# Side-chain changes in a minibinder against a Paraburkholderia XAC2610-related protein

A tyrosine on one strand of the target, an XAC2610-related protein from Paraburkholderia, lies against successive turns of a binder helix. That helix, the second in a 93-residue minibinder, runs from this aromatic patch past a leucine to a pair of aspartates. None of these binders has been made or assayed, so all structures and binding effects are predictions.

Target sequence: MRKVTICFVAMLVFHVGGAWCDEVLIKPDISIEGRNLLVKNPKGVEQIISLDHNISLSDVTLESLTFNKFADIKVLDTEGASQKLYKVYLYRPTDGMYVYSKELSDVPCLQVDGKRKELVGACFHESACENWVERYKVTNLGKLSLVEQSGTYCDPTGQTYSYTDKFRNGKKISSTVKPSQ

Starting binder sequence: NEEIEELEEQLEEVKEDIEEIIENIGGNESKAIKLRNIFIGNPELQTIKLKLTKLLKKTDDPEEKEILEELIISALIQEAILKKLKKEIKEQE

The two are predicted to dock like this:
Amino acid sequence: MRKVTICFVAMLVFHVGGAWCDEVLIKPDISIEGRNLLVKNPKGVEQIISLDHNISLSDVTLESLTFNKFADIKVLDTEGASQKLYKVYLYRPTDGMYVYSKELSDVPCLQVDGKRKELVGACFHESACENWVERYKVTNLGKLSLVEQSGTYCDPTGQTYSYTDKFRNGKKISSTVKPSQ
Amino acid sequence: NEEIEELEEQLEEVKEDIEEIIENIGGNESKAIKLRNIFIGNPELQTIKLKLTKLLKKTDDPEEKEILEELIISALIQEAILKKLKKEIKEQE
């Protein structure tokens, strides 16, 4: 489904009824030749990113992983039964290159939560009632900080529980468990 | 090789976490809390297994393949331990 962007005038608009618009993401031009991702950045700098396997355009996602106006490149690399790994290339404004990020590439099922400005990963589903997710803050340079682990599980009687653990500076600062339906 | 060493270290950390779960299995915590602790440990183990499997597919060096296979077996043993701990908690009165 295509995202519909609604843009309202935000500058001198009186606060009565005004709404904000999403900024347009600055994206590279992408094409594919076999194992090669041919990238032309917004300033016209050309780059070839070589993968170890054939890729298709549907394997490529252009989104901001560091929550700025520049798109980064996320390429599907490996797919398991319930998890995916991507190769992530972060836009570096200083030279216009897309730079491999091992730290973000190591996050299984890497997704963006734009509203919370968090990265989401670790989507494991052992059974219908057992799943989990991890949430991270990210710096401009792609450094991750774990902020939340949450999920569901079942006890031996089939009762489902949900949990949420929150973290700050690498330390668990709260932990909740409650029945879920 | 450097990546293999990182994964070996990560697996060792998970093993230590599982040892802590084992040490606390007989404690006074509720069954729900004990089960959550076991469940939280499993996702890290599954992530390590995925990364090891990916590396095994890409590695041509026979010595590295043997090391990766040993690490995968070690991860499977830890997974079996977690399943046994779930069963022990179910049997607690």

In the starting model, binder residues A32, L35, R36 and F39 surround that tyrosine, target Y153. Further along helix 2, L50 and K51 rest on target L85, while K54 and K58 pair with target D77 and D52, respectively. Each mutant is built on, and compared with, the best design so far.

## 1. I40W, K58R and K86Y

Predicted affinity decreases when I40W, K58R and K86Y are combined. Beforehand, I40 touches target Y163, K58 pairs with target D52, and K86 in helix 3 forms salt bridges with target E126 and E130. The mutant cannot be placed reliably on the target. Tryptophan may be too bulky, and tyrosine removes a charge, but neither effect is isolated.

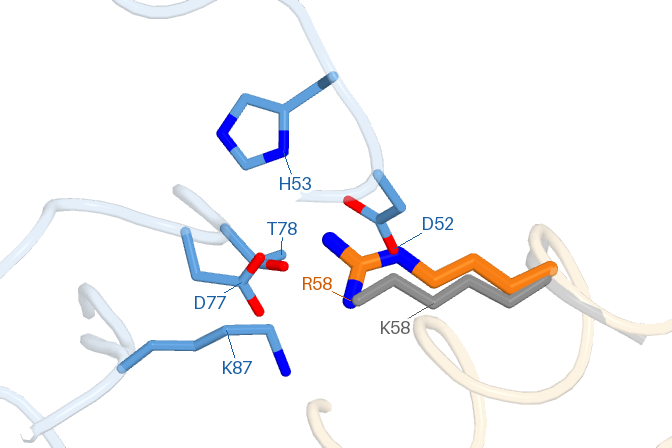
K58R overlaid on the earlier pose near target D52, H53 and D77, with the old side chain gray, the new one orange and target residues blue. These views use one predicted model apiece and draw its polar contacts as dashes; a bond that most other predictions lack is treated as absent in the text.

## 2. P43G

P43G is predicted to be deleterious, so the starting design stays. The proline, in helix 2, lies against target W132. No dependable binding pose emerges for the mutant, but glycine has no side chain to cover that ring and may also loosen the helix.

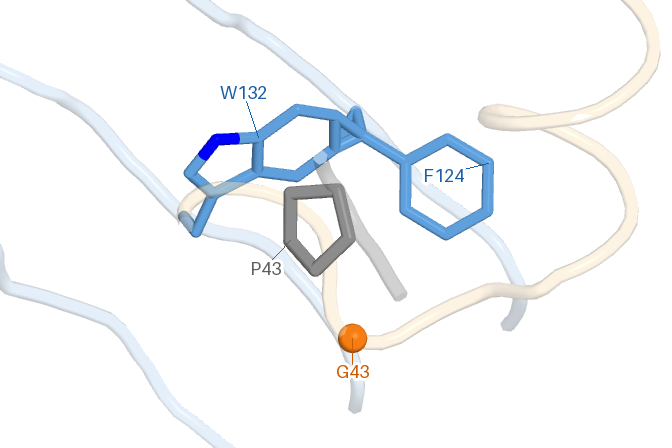
P43G overlaid on the earlier pose, beside target F124 and W132.

## 3. R36K

R36K gives a large predicted gain and is carried forward. Like arginine, lysine lies across target Y153 and Y163, forms a salt bridge with D165 and hydrogen-bonds to S175, close to the target's like-charged K172. Elsewhere, binder K58 loses its packing against target D52, and binder K86 its salt bridge with target E126. These contacts do not explain the gain.

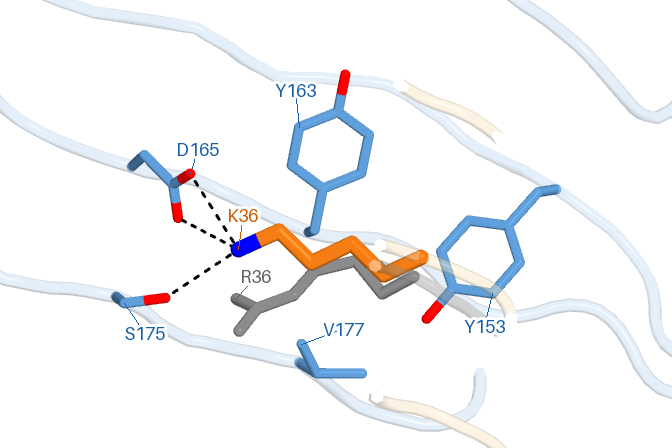
R36K among target Y153, Y163, D165 and S175.

## 4. L50V

With L50V, predicted affinity decreases sharply. Leucine reaches from helix 2 to target T78, Q83 and L85, whereas valine touches only L85. The shorter side chain probably leaves this patch underfilled, and its branching near the backbone is less suited to a helix.

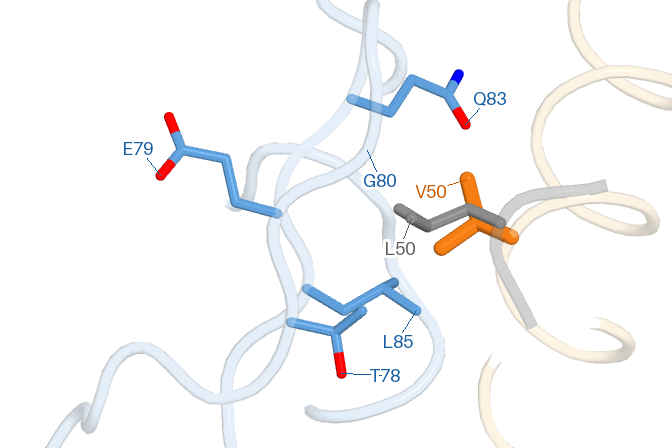
L50V facing target T78, Q83 and L85.

## 5. L35Q, K36F and P43G

Together, L35Q, K36F and P43G are expected to hurt binding severely. They replace the leucine on target Y153 and D155, the lysine paired with target D165, and the proline on target F124 and W132. The new contacts are uncertain, although phenylalanine cannot form a salt bridge. P43G is already unfavorable alone, and all three changes may contribute.

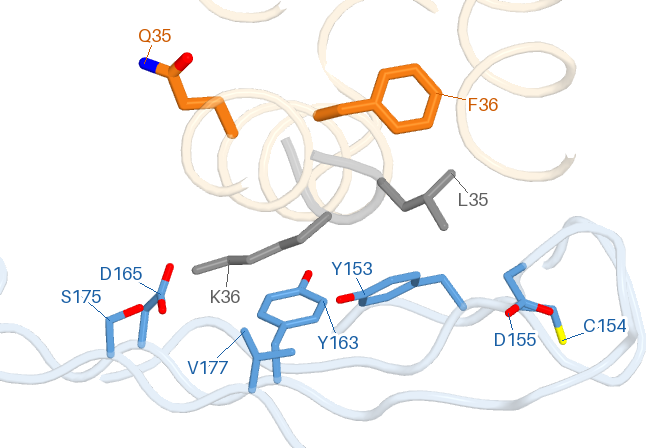
K36F and L35Q overlaid on the earlier pose, near target Y153, D155, Y163 and D165.

## 6. A32Q, K36L and K51L

The mutant carrying A32Q, K36L and K51L shows a large predicted loss. In the best design so far, A32 sits against target Y161 and makes a backbone hydrogen bond to Y153, while binder K36 and K51 pair with target D165 and D106. The mutant has no trustworthy pose. Leucine can replace neither salt bridge, which is a plausible cause, and glutamine may crowd the alanine's site.

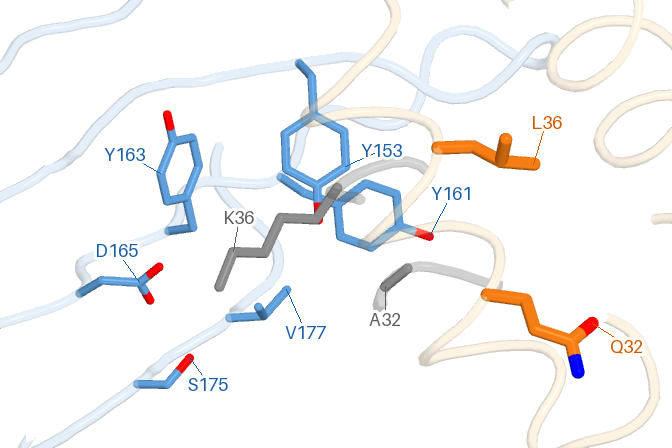
K36L and A32Q overlaid on the earlier pose, near target Y153, Y161 and D165.

## 7. F39M, P43N and L50F

Combining F39M, P43N and L50F is predicted to be strongly deleterious. M39 keeps target Y153 and Y163 but loses E130 and W132. N43 still touches target F124 and W132, without the backbone hydrogen bond to Q83. F50 spreads further than leucine, onto target E79, G80 and K84, while salt bridges from binder K51 to target D106 and binder K54 to target D52 disappear. Wider contact at one position evidently does not ensure a better interface.

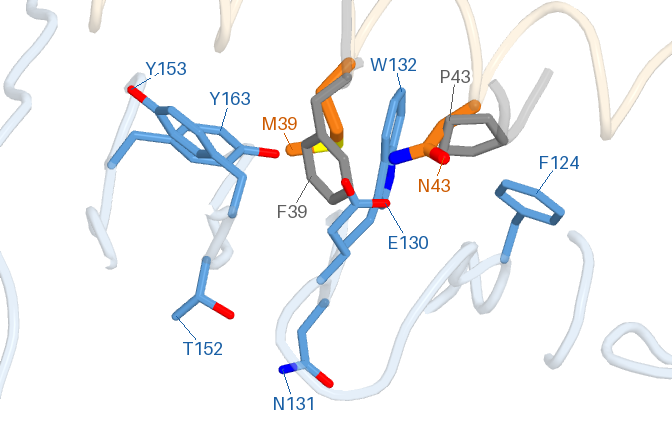
F39M and P43N with target F124, W132, Y153 and Y163.

## 8. I40V, P43A and K54E

I40V, P43A and K54E together bring a steep decrease in predicted affinity. The first two trim side chains that touch target Y163 and W132. The third reverses a charge that pairs with target D52 and D77. Repulsion from these aspartates is a reasonable inference, but the binding geometry is unresolved and the changes are not separated.

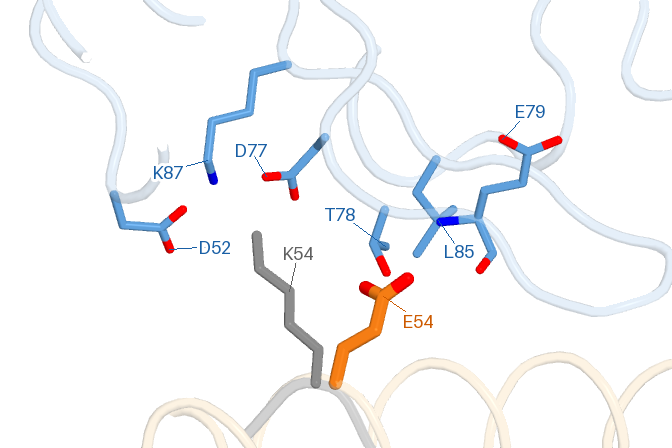
K54E overlaid on the earlier pose, near target D52, D77 and T78.

## 9. P43M

P43M is predicted to be neutral and is not kept. Methionine retains the contact with target W132, while losing target F124 and the backbone hydrogen bond to Q83. Set beside the glycine result, this suggests that covering W132 matters more than proline's particular shape.

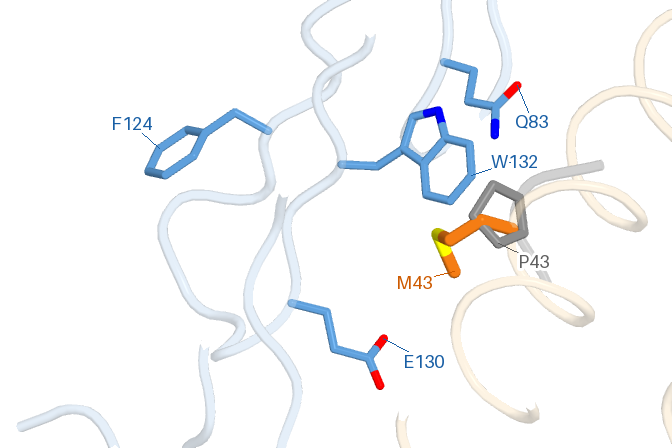
P43M beside target Q83, F124 and W132.

## 10. K58R

Predicted affinity increases with K58R alone, and the change joins R36K in the best design so far. Lysine at this helix 2 position only pairs with target D52. Arginine bridges both target D52 and D77, packs against D52 and H53, and hydrogen-bonds to H53 and the D77 backbone. Its broad guanidinium group can serve several partners, which probably outweighs binder K54 losing its bridge to D52. The predicted loss in mutant 1 therefore likely involves the accompanying changes.

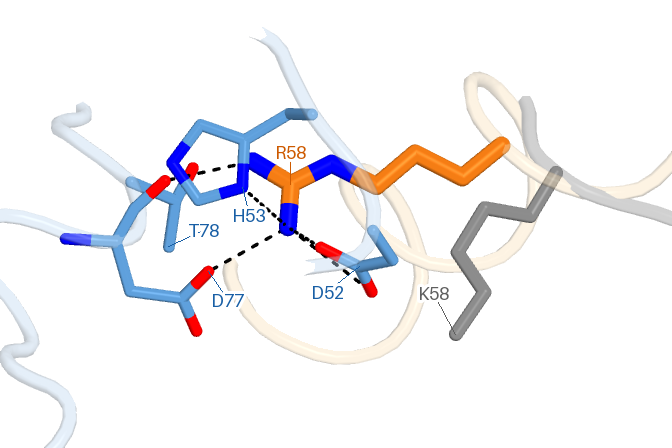
K58R with target D52, H53, D77 and T78.

## 11. I22V

I22V leaves predicted affinity essentially unchanged and is not adopted. The position lies in helix 1, where neither side chain makes a consistent contact with the target.

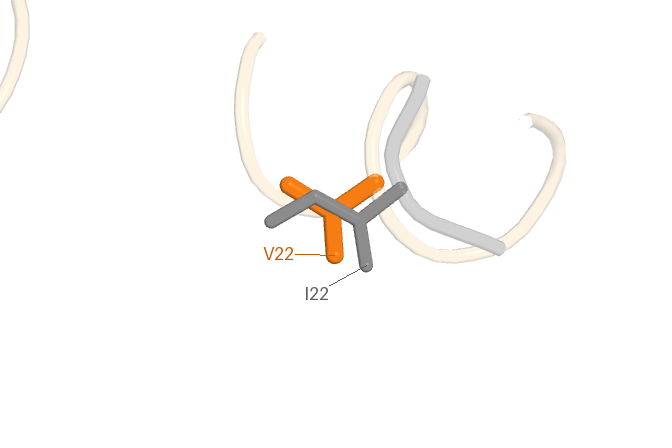
I22V, with no target residue near enough to be drawn.

## 12. K51Y

A large predicted loss follows from K51Y. Lysine does two jobs here, laying its hydrocarbon chain on target L85 and offering its charge to target D106. The mutant cannot be positioned with confidence. Tyrosine is uncharged and wider, so either the missing salt bridge or crowding could be responsible.

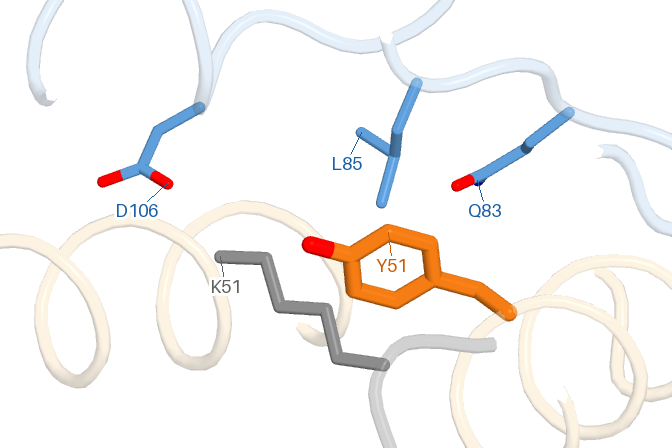
K51Y overlaid on the earlier pose, near target Q83, L85 and D106.

## 13. A32W, F39H and Q46S

A32W, F39H and Q46S are jointly expected to hurt binding greatly. W32 touches target Y153 and V177 but gives up alanine's contact with Y161 and its backbone hydrogen bond to Y153. H39 keeps phenylalanine's neighbors and adds hydrogen bonds to the backbone of target N131 and T152. Binder position 46 only grazes target Q83 in either form. Binder L35 also loses target Y153, and binder K90 loses target P156, so tryptophan may be wedging the partners apart, though burying a polar histidine could also be costly.

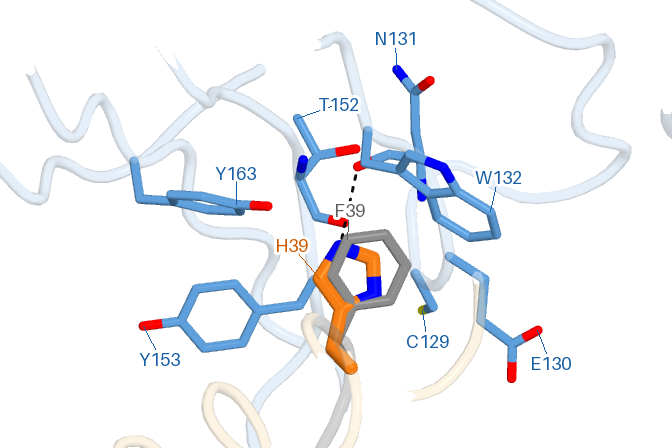
F39H among target N131, W132, T152 and Y153.

## 14. L35Y, N42G and P43K

The combination of L35Y, N42G and P43K is predicted to be beneficial, and all three are carried forward. Y35 keeps target Y153 and D155 and extends to P156. K43 still covers target W132 and gains a salt bridge with E134, while losing the backbone hydrogen bond to Q83. Binder position 42 has no stable contact before or after.

Elsewhere, binder T47 loses its backbone hydrogen bond to target Q83, binder K86 loses its bridge to target E130, and binder R58 comes near the like charge of target K87. The added ring contact and charge pair plausibly outweigh these costs, but no single change can be credited.

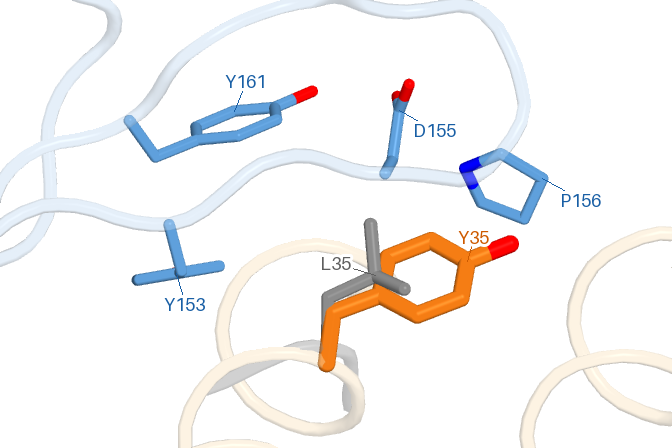
L35Y beside target Y153, D155 and P156.

## 15. K90Y

K90Y produces no appreciable predicted gain or loss, and lysine stays. Both side chains reach from helix 3 to target P156. Tyrosine also touches target T157, a contact that appears to add little.

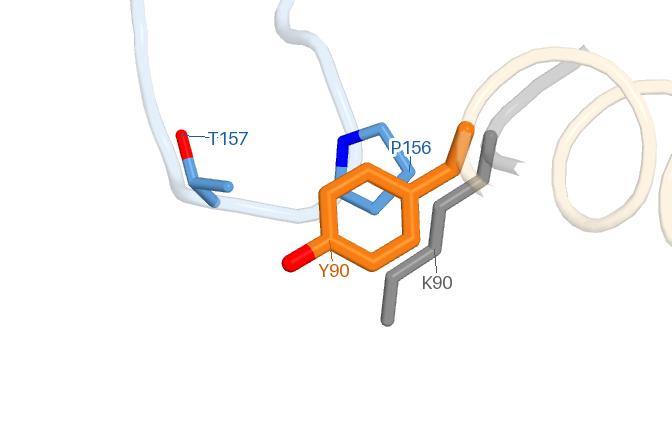
K90Y next to target P156 and T157.

## 16. I33V

Predicted affinity holds steady with I33V, which is not retained. Both side chains only brush target Y153 and V177 from helix 2, so the missing methyl group probably has little to contribute.

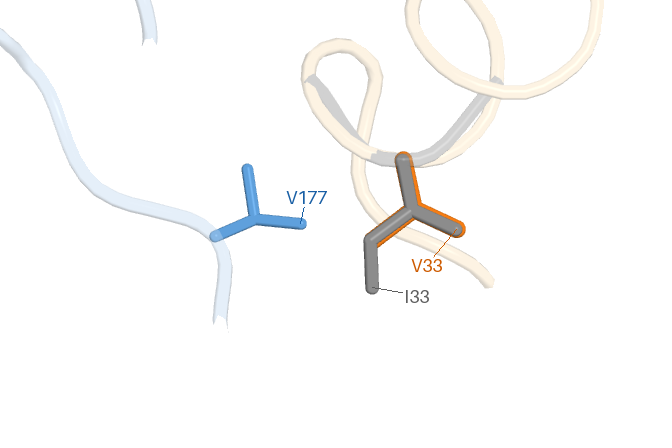
I33V near target V177.

## 17. G41L, I73A and K87Q

G41L, I73A and K87Q are together predicted to be neutral and are set aside. Binder positions 41 in helix 2 and 73 in helix 3 make no persistent target contact in either form. Q87, also in helix 3, gains only a glancing contact with target P156.

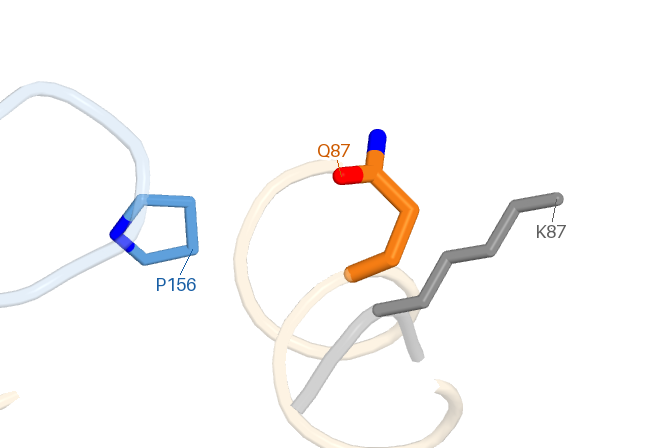
Binder change K87Q near target P156.

## The final design and what the target favors

Mutant 14 is the best design overall. It carries L35Y, R36K, N42G, P43K and K58R, with a confidently modelled interface and a large predicted gain over the start.

Final binder sequence: NEEIEELEEQLEEVKEDIEEIIENIGGNESKAIKYKNIFIGGKELQTIKLKLTKLLKRTDDPEEKEILEELIISALIQEAILKKLKKEIKEQE

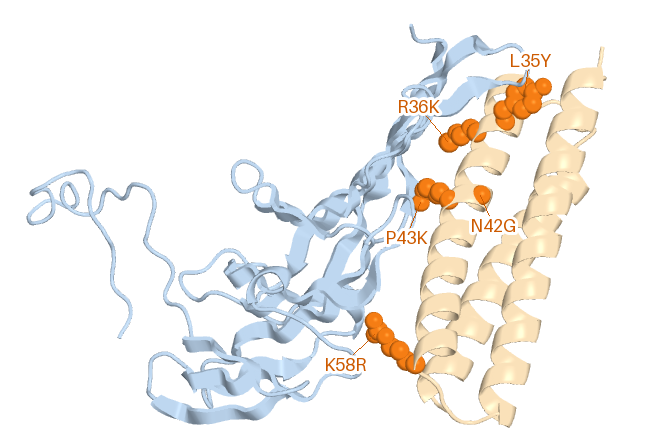
The final complex, with the target pale blue, the binder pale orange and side chains that differ from the start shown as orange spheres.

The predictions favor an interface carried by helix 2, with packing against the target's aromatic rings and positive charges opposite its acidic residues. Single changes give the clearest evidence: lysine over arginine at binder position 36, beside target D165; leucine over valine at 50, against target T78, Q83 and L85; lysine over tyrosine at 51, facing target D106; and arginine over lysine at 58, between target D52 and D77. Position 43 appears to need a side chain that covers target W132.

Combined changes support, less directly, a small residue at binder position 32, tyrosine at 35, phenylalanine at 39 and isoleucine at 40 around target Y153 and Y163. They also point to lysines at 43 and 54, facing target E134 and D77. The predictions disfavor glycine at 43, a shortened side chain at 50, and mutants that remove or reverse the charge at 36, 51 or 54. The changes tried at binder positions 22, 33, 41, 73, 87 and 90 make little predicted difference.